Substitutions in a minibinder against a bacterial MORN repeat variant

The target is a bacterial MORN repeat variant with the sequence: MTESTEPYRHHHKDGSLWVVGQLRAGQADGYWEWFRKDGTQLRSGHFSKGVQVGEWTTYDKAGKVYKVTTIKKAAVPSGNPLTGAGLPR

The starting minibinder, 90 residues long, is: SPTRYQIRRLREFLAKVEEEIRKRGGSARRTRRSRATAQSMVARLDTNDPKELEDGMSELLEMIRSGEVSARDVREQLLVLISRLEEELQ

A model of the two together, with the target as the first chain:
């Protein structure tokens, strides 16, 4: 069984870094960060098996914490929309 | 409030995403990478900065139209975000 962690990166249209994180088995996992086009941090948090978990932080342009959202019971109102196996169609 | 404004804009965007699904029949490929892309793009929309919200929605719509991300995956993530924001409003 291959459970390797792969880096994930995506860039804004102007080429600046937009998001950095990692995938495990093709699903978002671990620590993820988002950036604005000017390079300031916009948001950070953790995924586990493609689901947001724990504390998620949004930063203002001055780099100060603007909001912290705590994901409690998966913050999903119904089934598991992040897994194809659990979503009938 | 800023959160109510955000929810209204996201619901308007959701309607555009649902229109893309109807127009294309939902034919964009749904891969694990496409799902991760949808997750990351929608997570950006969790912001009270109107400029960041508009930029994110515009870029995501372009990705949907180019087939880089599945509109169905985006719809799923938007519903989760909207529900959480509505819970924050009480």
């Amino acid at each position: 069984m291959t459970e390797s962690t792969e880096p994930y990166r995506h860039h804004h249209k102007d080429g600046s870094l937009w998001v950095v994180g990692q995938l495990r088995a093709g699903q978002a996992d671990g620590y993820w960060e988002w950036f604005r086009k000017d390079g300031t941090q916009l948001r950070s948090g953790h995924f586990s098996k493609g689901v947001q978990v724990g504390e998620w932080t949004t930063y203002d342009k001055a780099g100060k914490v603007y909001k912290v959202t705590t994901i409690k019971k998966a913050a999903v109102p119904s089934g598991n929309p992040l897994t194809g196996a659990g979503l009938p169609r | 409030s800023p959160t109510r404004y955000q929810i209204r804009r996201l619901r308007e965007f959701l309607a555009k995403v649902e229109e893309e699904i109807r127009k294309r029949g939902g034919s964009a490929r749904r891969t694990r990478r496409s799902r991760a892309t949808a997750q990351s793009m929608v997570a950006r929309l969790d912001t009270n900065d109107p400029k960041e919200l508009e930029d994110g929605m515009s870029e995501l719509l372009e990705m949907i139209r180019s087939g880089e991300v599945s509109a169905r995956d985006v719809r799923e993530q938007l519903l989760v975000l909207i529900s959480r924001l509505e819970e924050e409003l009480q």

All structures and outcomes described here are computational predictions, and none has been tested in the laboratory.

In step 1, Asn48Thr ranks lower than the starting design, which remains the baseline. The substitution lies in a binder loop, but neither version is placed reliably on the target, so contacts cannot explain the drop.

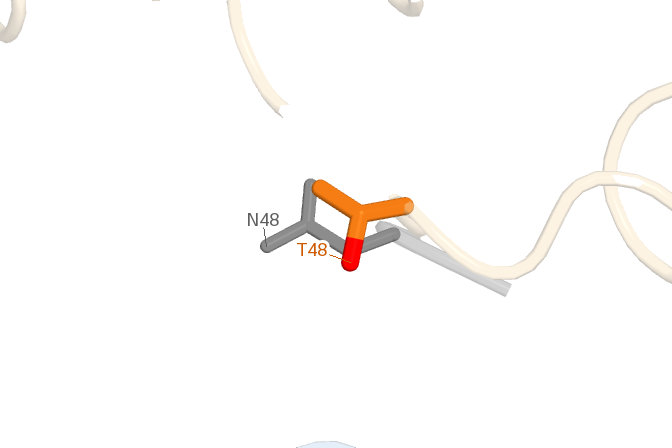
Asn48Thr, with the old side chain in gray and the new in orange; target residues, blue in the close-ups, are too distant to appear here. The close-ups each come from a single predicted structure, whose polar contacts are dashed; only those that persist from model to model count as bonds in the text.

Step 2, Asn48Pro + Glu59Arg + Gln77His, underperforms in silico and is discarded. It alters the same loop along with helices 3 and 4. The binding mode stays uncertain, and no single substitution can be blamed.

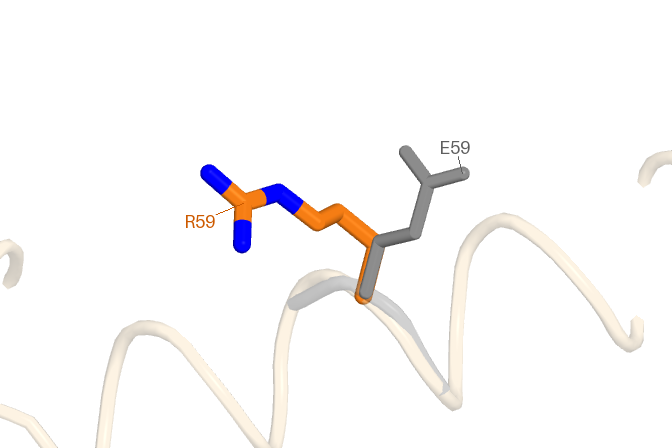
Glu59Arg, with no target residue near enough to draw.

In step 3, Arg32Lys leaves the ranking about the same and is not kept. This exchange preserves a positive charge on helix 2, and the binder still finds no well-defined position.

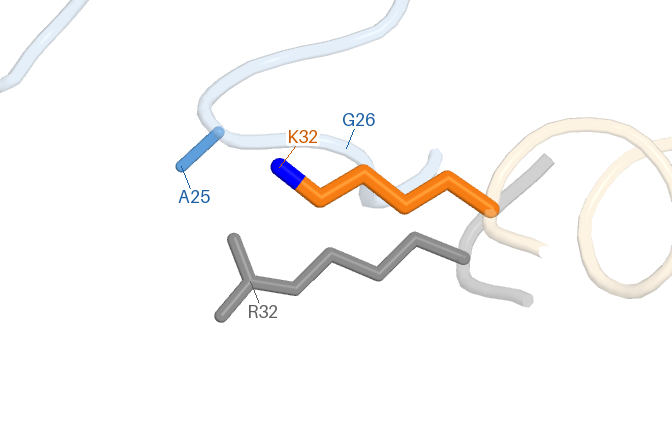
Arg32Lys beside target Ala25 and Gly26.

Step 4, Ser40Leu, makes little difference in silico, so the baseline stands. A large hydrophobic side chain at this helix 2 site does not settle how the binder docks.

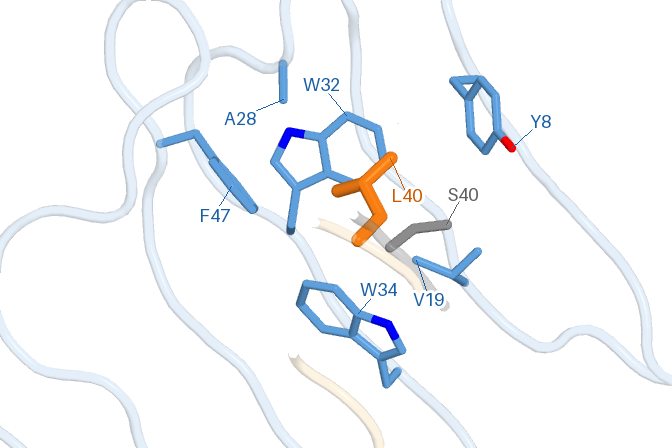
Ser40Leu with target Tyr8, Trp32, Trp34 and Phe47.

Step 5, Ser40Ala, is predicted to boost binding and becomes the baseline. A defined interface now appears, in which binder Ala40 rests against target Trp32 and Trp34 and hydrogen-bonds through its backbone to Trp34. Since leucine brought no gain, these aromatic rings seem to prefer a neighbor that is both nonpolar and small.

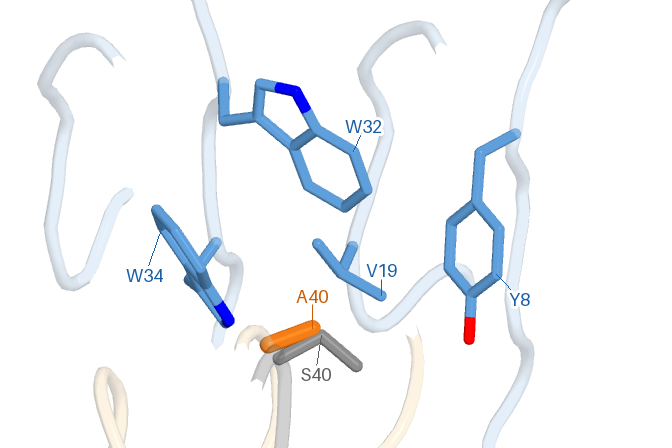
Ser40Ala with target Tyr8, Val19, Trp32 and Trp34.

With Ala43Val in step 6, computed binding holds level, and alanine stays. Either residue on helix 2 contacts target Trp34, but the valine variant lacks the backbone hydrogen bond to target Arg43. Packing is also lost between binder Gln39 and target Gly50, and between binder Ala40 and target Trp32. The added bulk brings no net benefit.

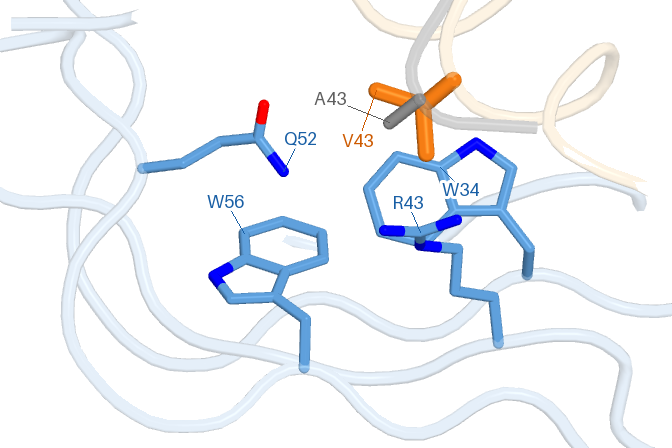
Ala43Val with target Trp34, Arg43, Gln52 and Trp56.

In step 7, Arg44Gly ranks far higher and is carried forward. The helix 2 arginine lay against target Trp18, Trp34 and Leu42, which glycine only grazes. The backbone of binder Leu45 gains a hydrogen bond to target Arg43, and binder Glu59 gains one to the backbone of target Lys13. Binder Asp46 trades its packing and salt bridge with target Arg43 for contact with target Leu42, while binder Glu52 leaves target Arg36. Removing a long, charged side chain plausibly lets the helix sit better on this hydrophobic patch, outweighing glycine's usual cost to helix stability.

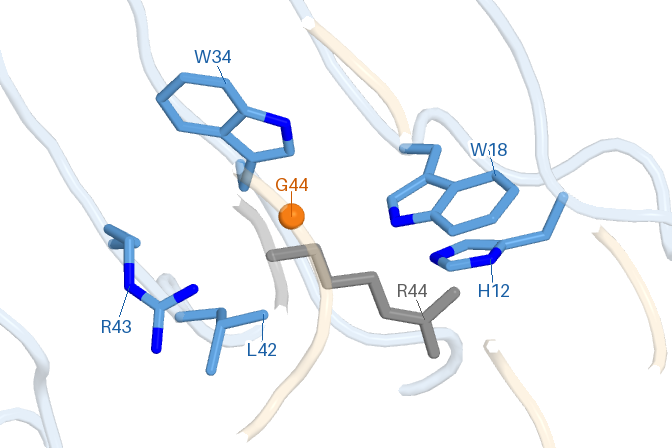
Arg44Gly with target Trp18, Trp34, Leu42 and Arg43.

Step 8, Glu62Asp, performs on a par with the baseline and is set aside. Both acids on helix 3 form a salt bridge with target Lys13, so the shorter one evidently reaches far enough.

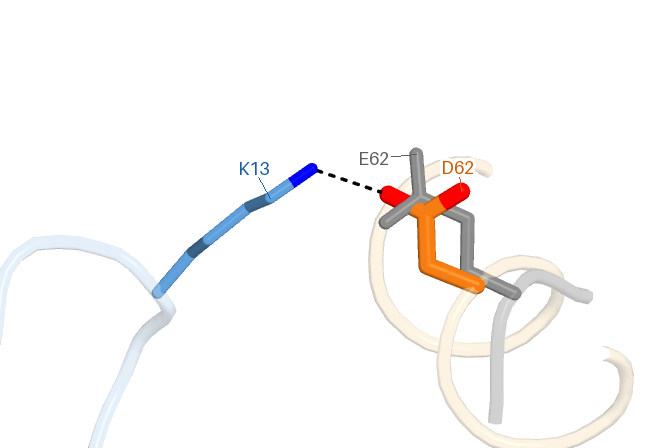
Glu62Asp beside target Lys13.

In step 9, Glu68Asp has no clear effect on predicted affinity and is not adopted. The loop glutamate only brushes target His10, and aspartate makes no lasting contact, suggesting that there is little to lose here.

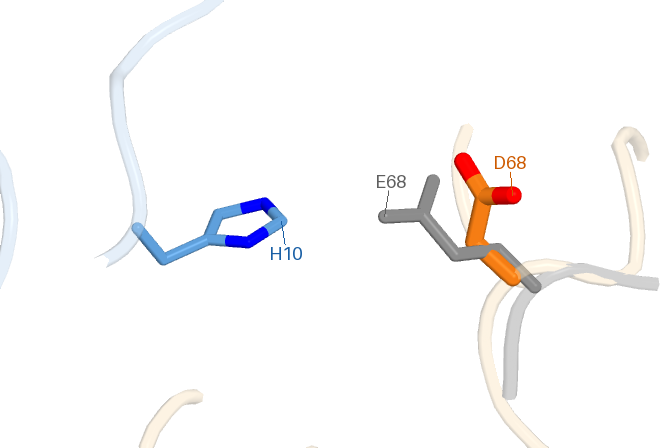
Glu68Asp beside target His10.

Step 10, Ala36Leu, ranks alongside the baseline without replacing it. Alanine on helix 2 just reaches target Leu23 and Gly26, whereas leucine presses against target Tyr8 and Leu23. However, binder Arg32 loses its hydrogen bond to the backbone of target Ala25 and its contact with target Gly26, and binder Thr37 loses its hydrogen bond to target Tyr8. The gains and losses may cancel.

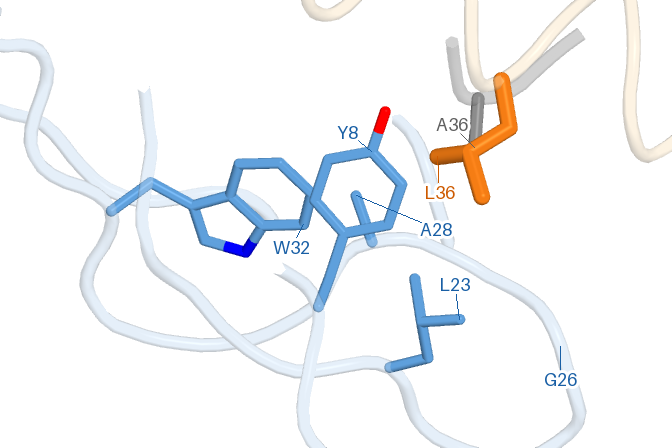
Ala36Leu with target Tyr8, Leu23 and Gly26.

With Arg32Asn + Gln39His + Leu45Asp in step 11, computed binding goes down sharply, and all three helix 2 substitutions are dropped. Binder Asn32 lacks arginine's hydrogen bond to target Ala25 and hardly reaches target Gly26. Binder His39 keeps glutamine's contacts with target Phe47 and Gly50 and adds one with target Gln52. Binder Asp45 loses the backbone hydrogen bond to target Arg43. The binder also shifts on the target, rearranging other contacts, so the loss cannot be assigned to one substitution.

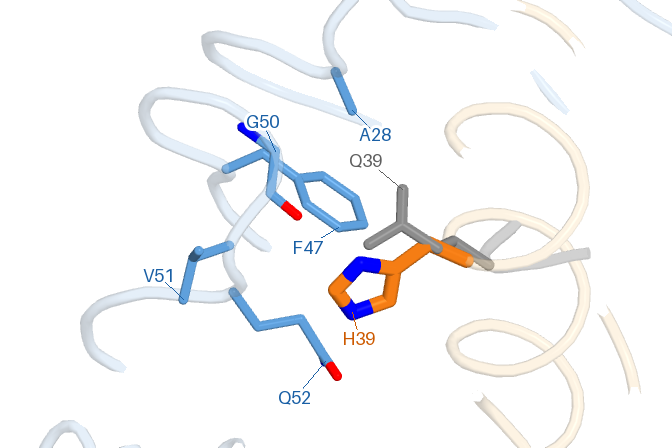
Gln39His with target Phe47, Gly50 and Gln52.

Step 12, Glu62Leu, is expected to leave affinity essentially unchanged, and glutamate is retained. Nonpolar contact with target Lys13 replaces the salt bridge to it, which suggests that this charge pair is dispensable.

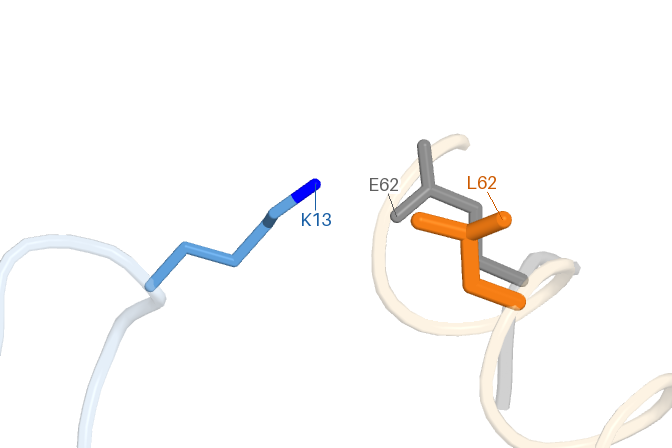
Glu62Leu beside target Lys13.

In step 13, Arg32Ile is predicted to diminish binding and is rejected. Isoleucine still lies against target Gly26, but its side chain cannot hydrogen-bond to the backbone of target Ala25. This target loop appears to favor a long hydrogen-bond donor. The same bond disappeared without penalty in step 10, where new packing may have compensated.

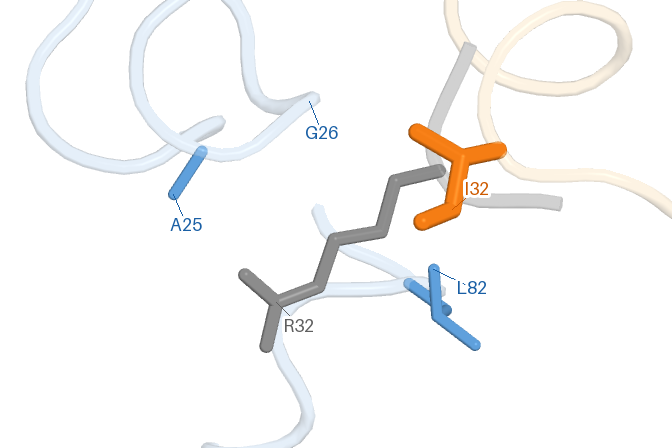
Arg32Ile with target Ala25, Gly26 and Leu82.

Step 14, Asn48Met, underperforms in silico by a wide margin, leaving the baseline in place. Both loop residues contact target Tyr66. Elsewhere, binder Arg32 and Leu45 lose their hydrogen bonds to target Ala25 and Arg43, respectively, and binder Asp46 moves from target Leu42 to a salt bridge with target Arg43. Methionine may disturb the seating of the binder, though these changes do not readily explain so large a drop.

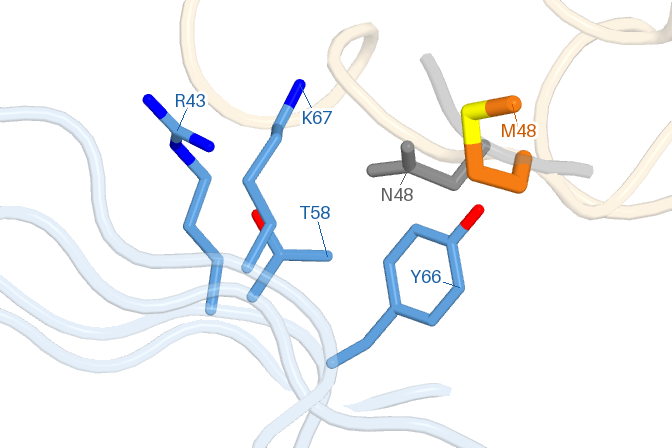
Asn48Met with target Arg43, Thr58, Tyr66 and Lys67.

Step 15, Thr37Ile + Asn48His + Glu68Asp, outperforms the baseline in silico and replaces it. On helix 2, binder Ile37 makes nonpolar contact with target Tyr8 in place of threonine's hydrogen bond. Binder His48 keeps the contact with target Tyr66, and binder Asp68 gives up a marginal one with target His10. Binder Arg32 and Ala36 now meet target Gln27, and binder Met41 meets target Tyr8, although binder Leu45 and Asp46 release target Arg43 and Leu42, respectively. Glu68Asp was neutral alone, so the gain probably involves one or both of the other substitutions, perhaps through better packing around target Tyr8.

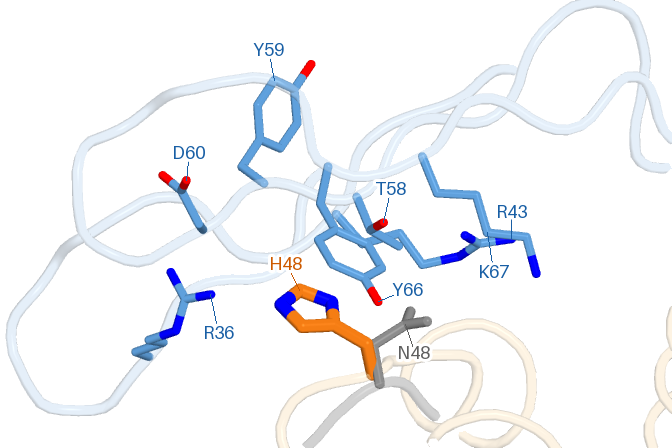
Asn48His with target Arg36, Arg43, Thr58 and Tyr66.

Step 16, Ala36Glu + Leu60Phe + Arg84Ser, is expected to reduce affinity greatly and is not kept. Binder Glu36 retains contact with target Gln27 and adds a hydrogen bond to the backbone of target Ala28. On helix 3, binder Phe60 only skims target Trp18, as leucine did. On helix 4, serine forfeits arginine's hydrogen bond to target Gln52 and its packing against target Ile71, though it also removes a positive charge near target Arg43. Binder Arg32 loses its bond to target Ala25, and binder Met41 separates from target Tyr8 and His10. These losses could explain the result, but the three substitutions are not tested separately.

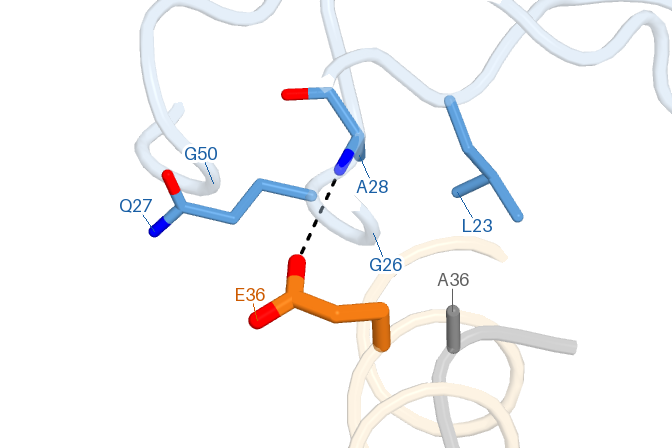
Ala36Glu with target Leu23, Gly26, Gln27 and Ala28.

In step 17, Glu62Asp, now on the updated baseline, ranks about the same and is not retained. Aspartate forms a salt bridge with target Lys13, which glutamate scarcely reaches in this background. The charge pair again seems to add little.

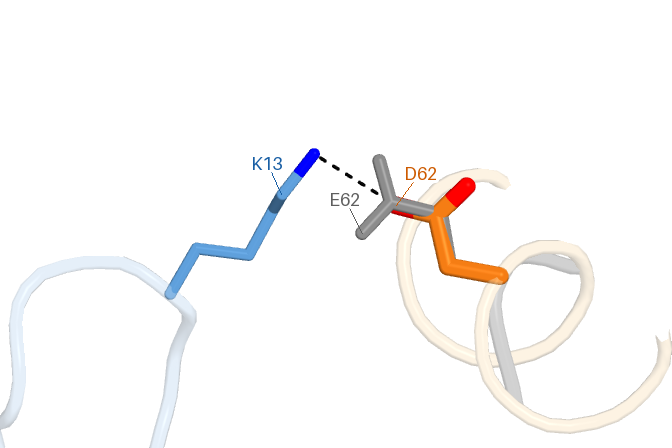
Glu62Asp with target Lys13.

The best design overall carries Thr37Ile + Ser40Ala + Arg44Gly + Asn48His + Glu68Asp. It ranks far higher than the starting design and has a confidently predicted interface. Its sequence is: SPTRYQIRRLREFLAKVEEEIRKRGGSARRTRRSRAIAQAMVAGLDTHDPKELEDGMSELLEMIRSGDVSARDVREQLLVLISRLEEELQ

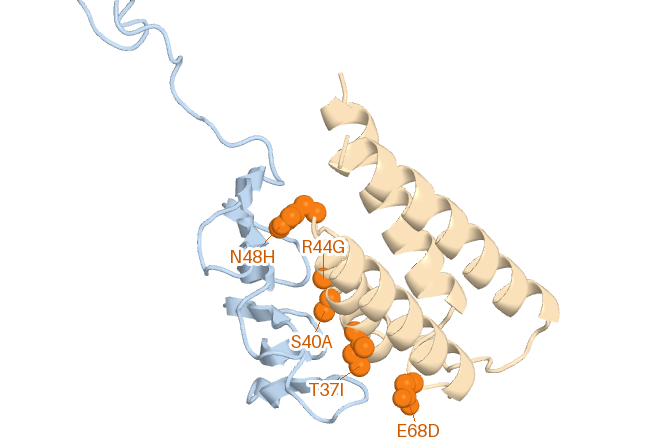
The final complex, with the target in pale blue, the binder in pale orange and side chains that differ from the start as orange spheres.

The predictions favor a binder that lays helix 2 across the target's aromatic strands with small residues at the center. Binder Ala40 faces target Trp32 and Trp34, binder Ala43 faces target Trp34 and Trp56, and binder Gly44 leaves room near target Trp18 and Leu42. Larger nonpolar side chains fit beside them, with binder Ile37 and Met41 on target Tyr8. Polar residues hold the rim: binder Arg32 and Gln39 hydrogen-bond to the backbones of target Ala25 and Gly50, binder His48 meets target Tyr66, and binder Arg84 reaches target Gln52 and Ile71. Binder Asp46, Asp49, Asp55, Glu59 and Glu88 pair with the target's basic Arg36, Lys37, Arg43 and Lys67, although no step isolates their value.

The predictions disfavor arginine at binder position 44, serine or leucine in place of alanine at 40, isoleucine at 32 and methionine at 48. Substitutions at binder Leu45 and Arg84 warrant caution, though that evidence comes only from combinations. Extra hydrophobic bulk at binder positions 36 and 43, and the exchanges tried at 62 and 68, offer no predicted gain on their own.